User: The target is ER-bound oxygenase mpaB/mpaB'/Rubber oxygenase catalytic domain-containing protein.

Target sequence: MDYFVAKDSVVRAIWGKADTVLFIFAGAAAEFAVNKAVDWLYFTGRLPADPLGRLFSTVEYARRIVFANRQGAEQAIDTIAAIHSAVEAKRGQAIPAWAYRDVLYMLIDYSIRAFELLERQLTEPEKAEVFDVFCRVGQRMGIPELPATYAAWLPDRQLHLQQDLLHSTFTTDLYRQYRKHLGPLRYRLLLQGQRLVVPAVVRQQLRLGQHSWLRAVVPLYRYSQHAALFRWLKTSLLPPTYRAQIAALDMAPAATLPQAA

Starting nanobody, numbered sequentially along the chain: QLQLVESGGGLVQAGGSMRLSCAASGFTLDFETGWHRQAPGKQRELVAKIFDGIATYDDSVKGRFTISRDNTKNTVYLQMNSLKVEDTAVYYCAAHFSFPLGDIEYWGQGTQVTVSS

Structure prediction before any mutation:
């Protein structure tokens, strides 16, 4: 069977764990809220009505890319590209190349950051593999001016972080929606997780604070993540309506993912 | 390129059953798909939706309507049982795609369902 992401790739280990995926999207949600491209989310004049549904839609396509056979992965990438073309047509404007790059770079950066927070340090070849996988996604989407190597990507990522962020009224509104949909307890947990995973410039722009009490919990998490009691406690903190979907992220991801028809 | 084609509507007596189909072409991947209806003089309202195996229903149809998806045929079904005159409407299939840089909806042409007393 031919795969877009090799069976032994570290990307499968990263994206095969629900907690890591949740931290990837917690970080991306924070950075996107202060990214200048956030107006593309709001261009219809409607506020995001279902941020958790948006998460699971995005996660489904990302898991297809990582775990399906090559045809299924490539169809998922082509679908994402076609949807963005339709959004551009409806707005009458092209999405700027830098905005596409920033979204792609968030996936690279937060894959590394979330995994290193929760599991272990990645080696330099493993970080290059994360970059290469997502860069191949961007290449198939037609995103221009992608760096050729992980080493070249590092300064480009920093330049984008310096240039492309702005705390705006959209930022404030997105965080209001997060609190509304999660409730105060889960919202506080979101903020604690974001503090741990985002770059300093993002933390500063959002005024998230420097310290997270979750940092003290991480060593306990690493020792106990397979224990039934800690799995039960972790599941109890999740929104009830999404528990089955979140649990499915941990289960035999290659065996349980639908293949392209 | 995504196209949605509804079928299965028509005339049915109250208490009867009917199955609507929504065939998708252009993409072979799972996506959020829903059925909406618009009765004469009323606003279009969501009836049921399905995504990632999770179905959600409007309270007025719970227990009577079932939404399902056949991935091999890329088709979403709405099984409507115990139909009431109040269920008379044009039924529309819609797909919704939601990504960080925007979202978009696709709509079918609609199919008339008429429930006679």
């Amino acid at each position: 069977m031919d795969y877009f992401v090799a069976k032994d790739s570290v990307v499968r280990a990263i994206w095969g764990k629900a907690d890591t995926v949740l931290f990837i999207f917690a970080g991306a949600a924070a950075e996107f809220a202060v990214n200048k491209a956030v107006d593309w989310l709001y261009f219809t004049g409607r506020l995001p009505a279902d941020p958790l549904g948006r998460l699971f839609s995005t996660v489904e396509y990302a898991r297809r890319i990582v775990f399906a056979n090559r045809q299924g992965a490539e169809q998922a990438i082509d679908t994402i590209a076609a949807i963005h073309s339709a959004v551009e047509a409806k707005r009458g404007q092209a999405i700027p190349a830098w905005a596409y790059r920033d979204v792609l770079y968030m996936l690279i950066d937060y894959s590394i950051r979330a995994f290193e927070l929760l599991e272990r340090q990645l080696t330099e070849p493993e970080k290059a593999e994360v970059f290469d996988v997502f860069c191949r996604v961007g290449q198939r989407m037609g995103i221009p001016e992608l760096p050729a190597t992980y080493a070249a990507w590092l300064p480009d990522r920093q330049l984008h972080l310096q240039q492309d962020l702005l705390h705006s009224t959209f930022t404030t509104d997105l965080y209001r929606q997060y609190r509304k949909h999660l409730g105060p307890l889960r919202y506080r947990l979101l903020l604690q997780g974001q503090r741990l995973v985002v770059p300093a410039v993002v933390r500063q722009q959002l005024r998230l604070g420097q310290h997270s009490w979750l940092r003290a919990v991480v060593p306990l998490y690493r020792y106990s993540q397979h224990a039934a009691l800690f799995r039960w406690l972790k599941t109890s903190l999740l929104p009830p309506t999404y528990r089955a979907q979140i649990a499915a992220l941990d289960m035999a991801p290659a065996a349980t993912l639908p293949q392209a028809a | 390129q995504l196209q949605l084609v509804e079928s299965g509507g028509g005339l049915v007596q109250a208490g009867g059953s009917m199955r609507l189909s929504c065939a998708a072409s252009g993409f072979t991947l799972d996506f959020e798909t829903g059925w909406h209806r618009q009765a004469p003089g009323k606003q279009r309202e969501l009836v049921a939706k399905i995504f990632d195996g999770i179905a959600t229903y409007d309270d007025s149809v719970k227990g009577r309507f079932t939404i399902s998806r056949d991935n091999t045929k890329n088709t979403v079904y709405l099984q409507m049982n115990s139909l009431k005159v109040e269920d008379t409407a044009v039924y529309y299939c819609a797909a919704h795609f939601s990504f960080p840089l925007g979202d978009i909806e696709y709509w079918g042409q609609g199919t008339q369902v008429t429930v006679s007393s």

Model: None of these binders has been made or tested; all structures and binding effects are predictions.

User: Can I order F51Y with I54N without worrying about losing binding?

Model: No, predicted binding drops. In the binder's CDR2, F51 rests against target S57 and E60, and I54 against Q245. Y51 instead touches target G53 and hydrogen-bonds to its backbone and to S57, while N54 bonds to the T241 backbone. These polar contacts may not repay the lost packing. The parent sequence stays.

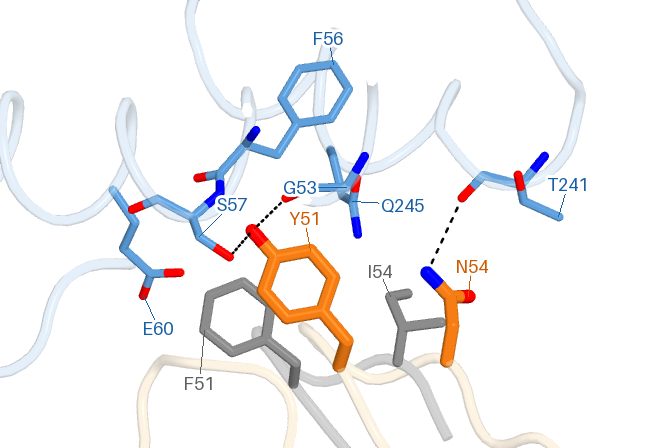
F51Y and I54N near target S57, E60, T241 and Q245, with old side chains gray, new ones orange and target residues blue. Dashes in these pictures mark polar contacts in a single prediction; some don't hold up in repeat predictions, and the text doesn't count them.

User: Would L29F with F97Y make it bind any differently?

Model: Yes, more weakly, by prediction. Neither residue at CDR1 position 29 makes steady contact. In CDR3, Y97 keeps the contact F97 has with target I83 and adds Y61 and T79, so the contacts don't explain the decline.

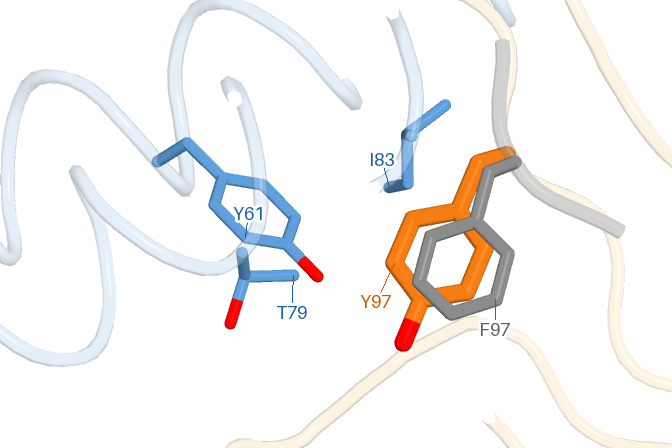
F97Y beside target Y61, T79 and I83.

User: Is F97Y with F99W neutral for binding?

Model: No, it's predicted to be detrimental. Binder F99 sits among target Y61, I80, I83 and H84, with F97 against I83. Tryptophan may be too bulky there, but the variant cannot be placed reliably, and either change could be responsible.

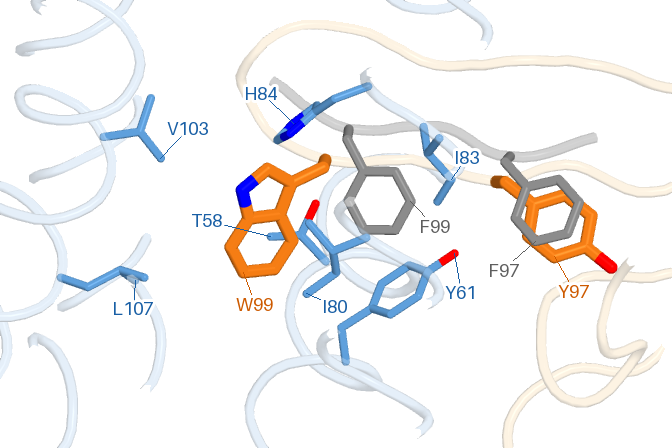
F97Y and F99W with target Y61, I80, I83 and H84.

User: Verdict on F99Y alone?

Model: Strongly detrimental to predicted binding. The modelled arrangement is too uncertain to give new contacts. Since tyrosine adds only a hydroxyl, the largely nonpolar site around target I80 and I83 probably accommodates that group poorly.

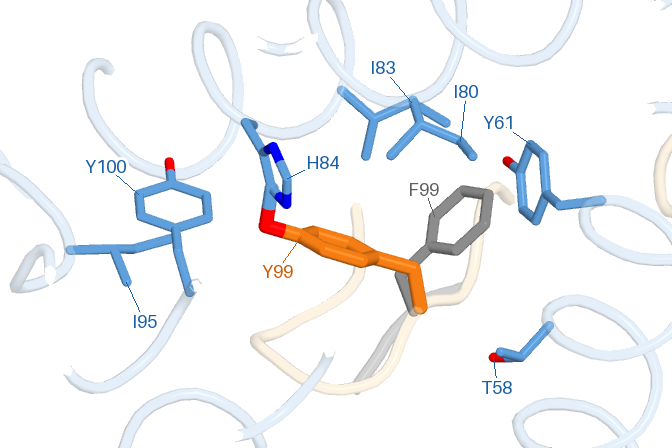
F99Y among target T58, Y61, I80, I83 and H84.

User: Can I order L101V without losing binding?

Model: No, expected binding falls sharply. In CDR3, L101 reaches a hydrophobic cluster of target F32, I95, A99, Y100 and V103. Valine is shorter and may leave it underfilled, though there is no dependable structure to confirm that.

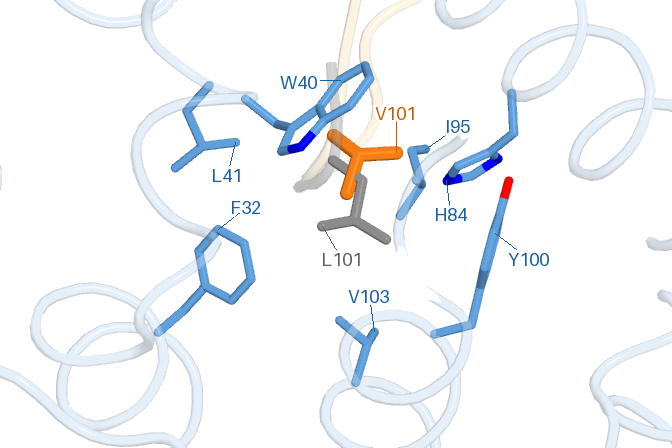
L101V near target F32, I95, Y100 and V103.

User: Would D52L with L101T bind any differently from the parent sequence?

Model: Yes, predicted binding is weaker. L52 removes a negative charge beside target E60 and touches E60 and Q245, while binder T28 gains packing against Q75. T101 hydrogen-bonds to target H84 but retains only I95 from the hydrophobic cluster, a loss that plausibly outweighs any relief of repulsion.

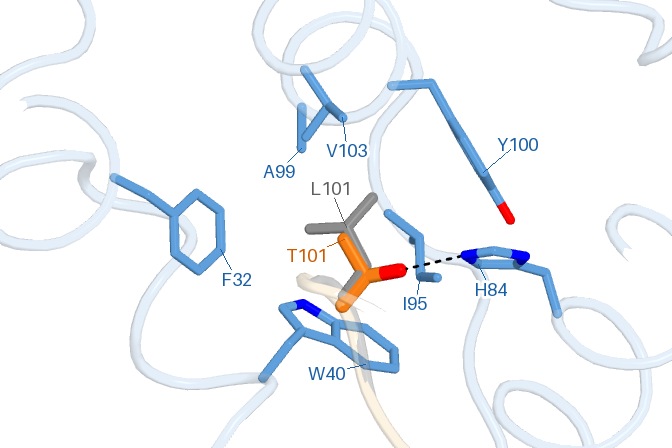
L101T with target F32, H84, I95 and V103.

User: Is L101M a neutral change?

Model: No, it's computed to be detrimental. Methionine reaches the same target residues as leucine, although binder I54 loses contact with target Q245. The contacts say little about why; leucine's branched, less flexible shape may fit better.

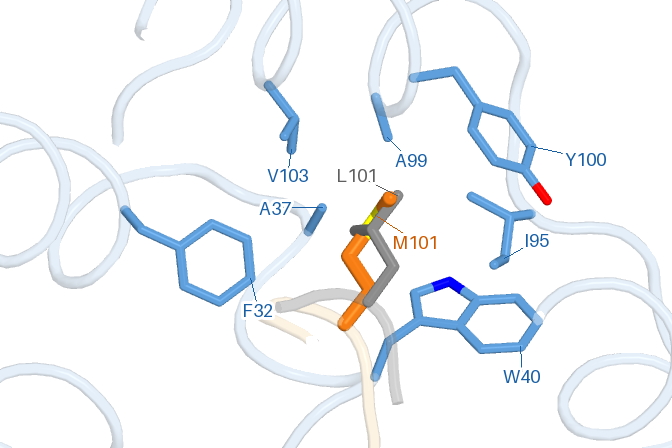
L101M among target F32, I95, A99, Y100 and V103.

User: Verdict on L29V?

Model: Beneficial, by prediction. Binder L29 has no stable contact, whereas V29 settles against target Y61 and T79. The smaller side chain may let CDR1 sit closer to this helical surface. L29V enters the parent sequence.

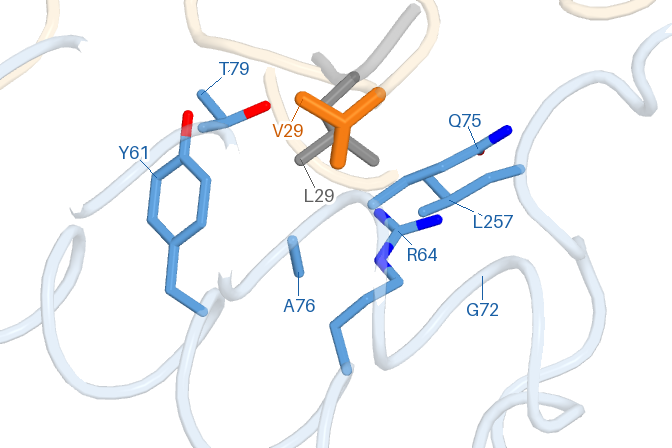
L29V near target Y61, Q75, A76 and T79.

User: Can I add G102A without worrying about binding?

Model: Yes, binding is expected to improve. In CDR3, G102 only grazes target R54 and V87, while A102 packs against H84 and V87. Binder V29 also gains target Q75, though F99 loses its backbone hydrogen bond to R54. The added methyl probably fills a small gap and may steady the loop. G102A is carried forward.

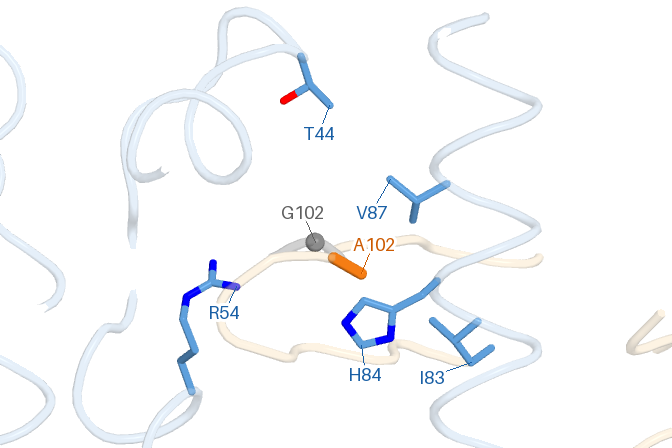
G102A beside target R54, H84 and V87.

User: Would F97Y with F99Y bind differently from this parent sequence?

Model: Yes, far more weakly in the prediction. Binder F97 lies against target T79 and I83, and F99 against Y61, I80, I83 and H84. The double tyrosine has no trustworthy placement, but the result echoes F99Y alone.

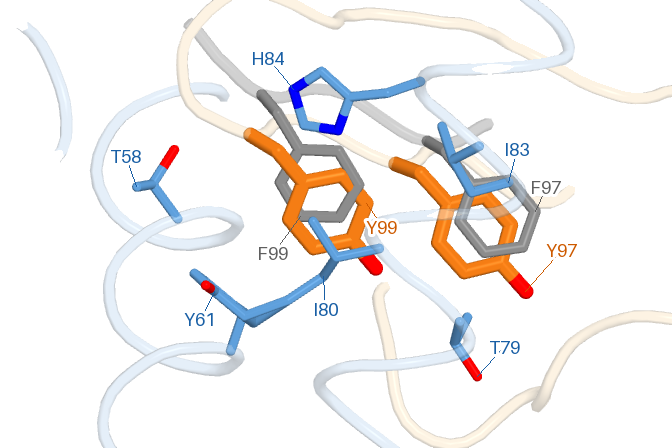
F97Y and F99Y with target Y61, T79, I80, I83 and H84.

User: Is F99Y with P100A neutral?

Model: No, it's predicted to be very detrimental. Y99 gains target T58 but loses I83 and H84. Binder A100 keeps proline's contact with V103 and adds a backbone hydrogen bond to R54, but gives up F32. Binder L101 also loses target Y100, and D30 its backbone bond to R64. The loop tip seems less well seated.

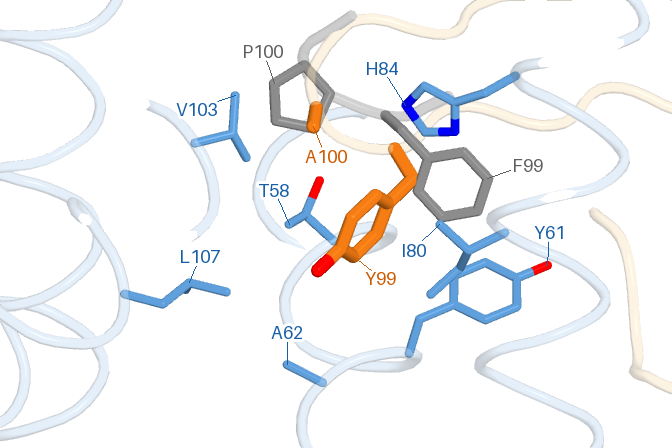
F99Y and P100A near target T58, Y61, I80 and V103.

User: Verdict on F97Y with P100A?

Model: Very detrimental to modelled binding. Y97 adds target Y61 and I80, hydrogen-bonding to the I80 backbone, while A100 loses F32. Binder F99 trades I83 for T58, A62 and a backbone bond to H84, and L101 loses target Y100. The new contacts may come from a shifted loop that fits less well, though this step isolates neither change.

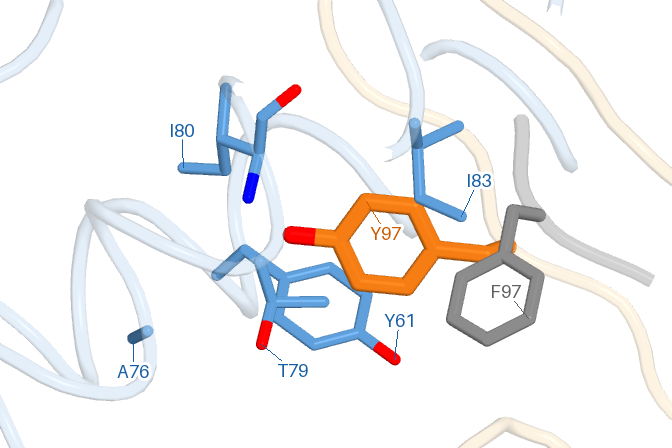
F97Y beside target Y61, T79, I80 and I83.

User: Can I order D52S with D103E and keep binding?

Model: Yes, predicted binding improves. Binder D52 puts a negative charge beside target E60, whereas neutral S52 hydrogen-bonds to E60 and R64. In CDR3, D103 forms a salt bridge with target R46; the longer E103 pairs with R54 and lies against it. Binder F99 regains its backbone bond to R54, although D30 loses one to Y61 and I104 leaves A86 and V87. Better charge matching is a plausible reason, with neither change separately credited. Both join the parent sequence.

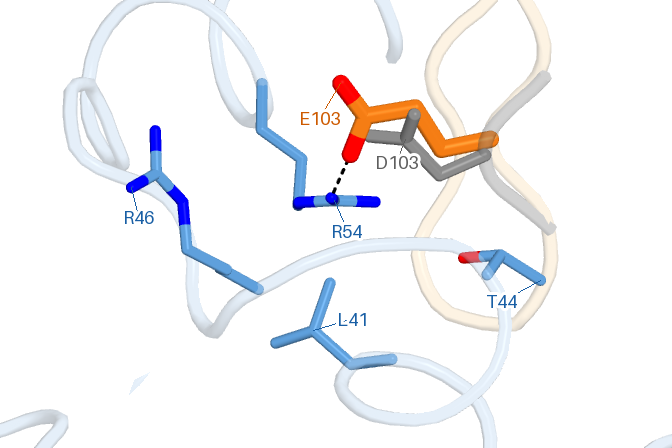
D103E with target R46 and R54.

User: Would F99L make any difference to binding?

Model: Yes, it's expected to weaken. Leucine keeps the same target partners, but binder F97 loses target T79 and P100 loses F32. The phenyl ring may fill the site more fully and so position its neighbours.

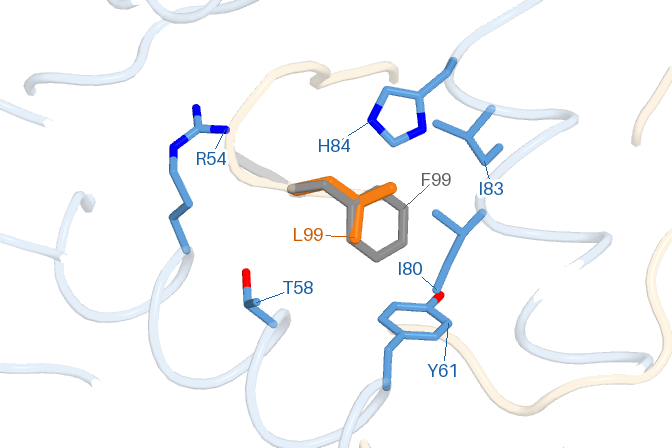
F99L among target R54, Y61, I80, I83 and H84.

User: Is T28L neutral as far as binding goes?

Model: No, the predicted loss is large. Binder T28 only brushes target Q75, and L28 has no lasting contact. However, neighbouring F27 leaves target T79, A82 and I83 for Q75, while D30 gains hydrogen bonds to Y61 and T79. Threonine may matter mainly by shaping CDR1 so that F27 stays in place.

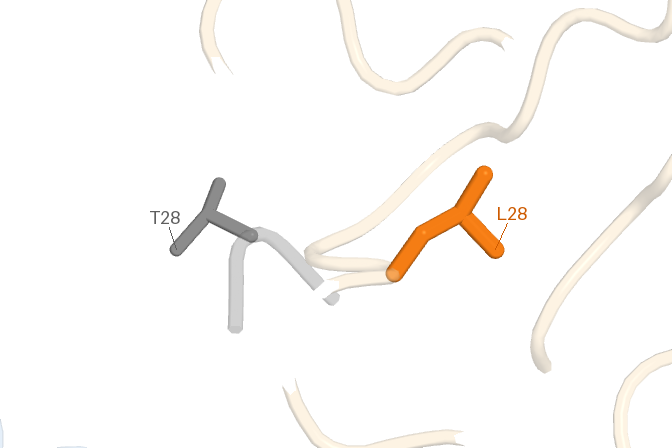
T28L, with the old binder laid onto the new pose and no target residue close enough to draw.

User: Verdict on S52K with L101M?

Model: Detrimental, by prediction. Despite its opposite charge, K52 hardly reaches target E60 and loses serine's hydrogen bonds to E60 and R64; that arginine may repel it. M101 adds target W40 and Y100, but binder D30 loses its salt bridge to R64 and P100 loses V103. L101M is also unfavorable alone in an earlier step, so lysine's share is unclear.

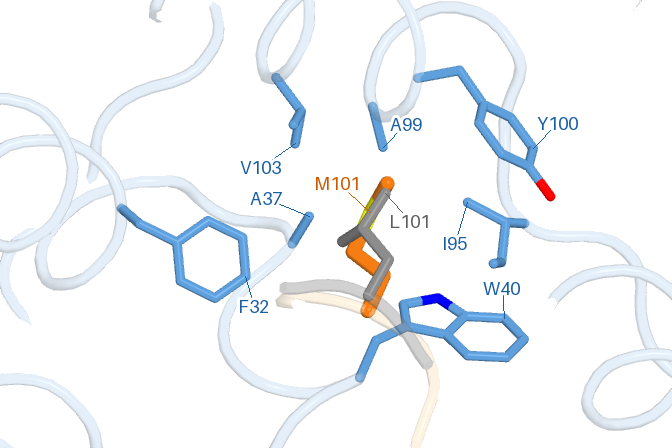
L101M near target F32, W40, I95, Y100 and V103.

User: Can I order F51Y alone without losing binding?

Model: No, binding is predicted to drop. Binder F51 covers target S57, E60 and Y61, while Y51 keeps only E60. Binder S52 loses its packing against E60, though D30 gains a backbone bond to Y61. The hydroxyl probably displaces the ring, and the parent sequence keeps F51.

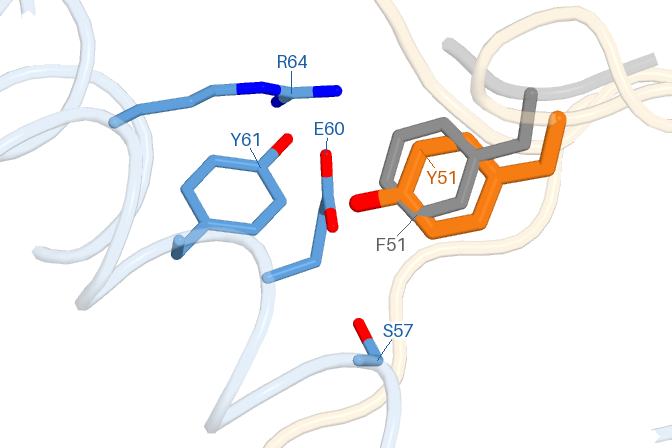
F51Y beside target S57, E60, Y61 and R64.

User: Which design is best overall?

Model: The one carrying L29V, D52S, G102A and D103E. It is predicted to bind far better than the start, with a confidently modelled interface.

Its sequence: QLQLVESGGGLVQAGGSMRLSCAASGFTVDFETGWHRQAPGKQRELVAKIFSGIATYDDSVKGRFTISRDNTKNTVYLQMNSLKVEDTAVYYCAAHFSFPLAEIEYWGQGTQVTVSS

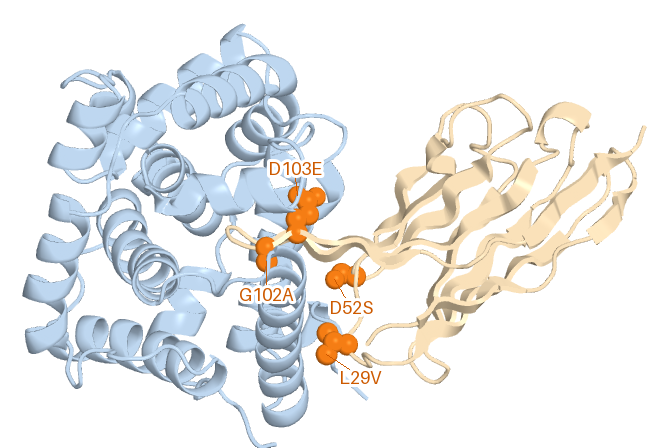
The whole final complex, with the target pale blue, the binder pale orange and the side chains changed from the start as orange spheres.

User: What does this target want from a binder?

Model: The predictions favor a closely fitted hydrophobic CDR3. Binder F97 lies against target T79 and I83, F99 sits among Y61, I80, I83 and H84, and P100 and L101 cover the patch around F32 and V103. A small alanine at binder position 102 meets target H84 and V87.

Around that core, they favor binder F27 on the target helix carrying T79, A82 and I83, with T28 retained and a compact V29, which ends up against target R64 and A76. Binder F51 suits target S57, E60 and Y61. At the charged edges, binder D30 pairs with target R64, and S52 and E103 are favored together, the serine bonding to E60 and R64 and the glutamate to R54.

They disfavor tyrosine at binder positions 51 and 99, leucine at 28 or 99, and valine or methionine at 101. F97Y, F99W, P100A, L101T and S52K appear only in losing combinations, so the case against each is less direct. Extra contacts alone are a poor guide, especially when neighbouring residues lose their packing.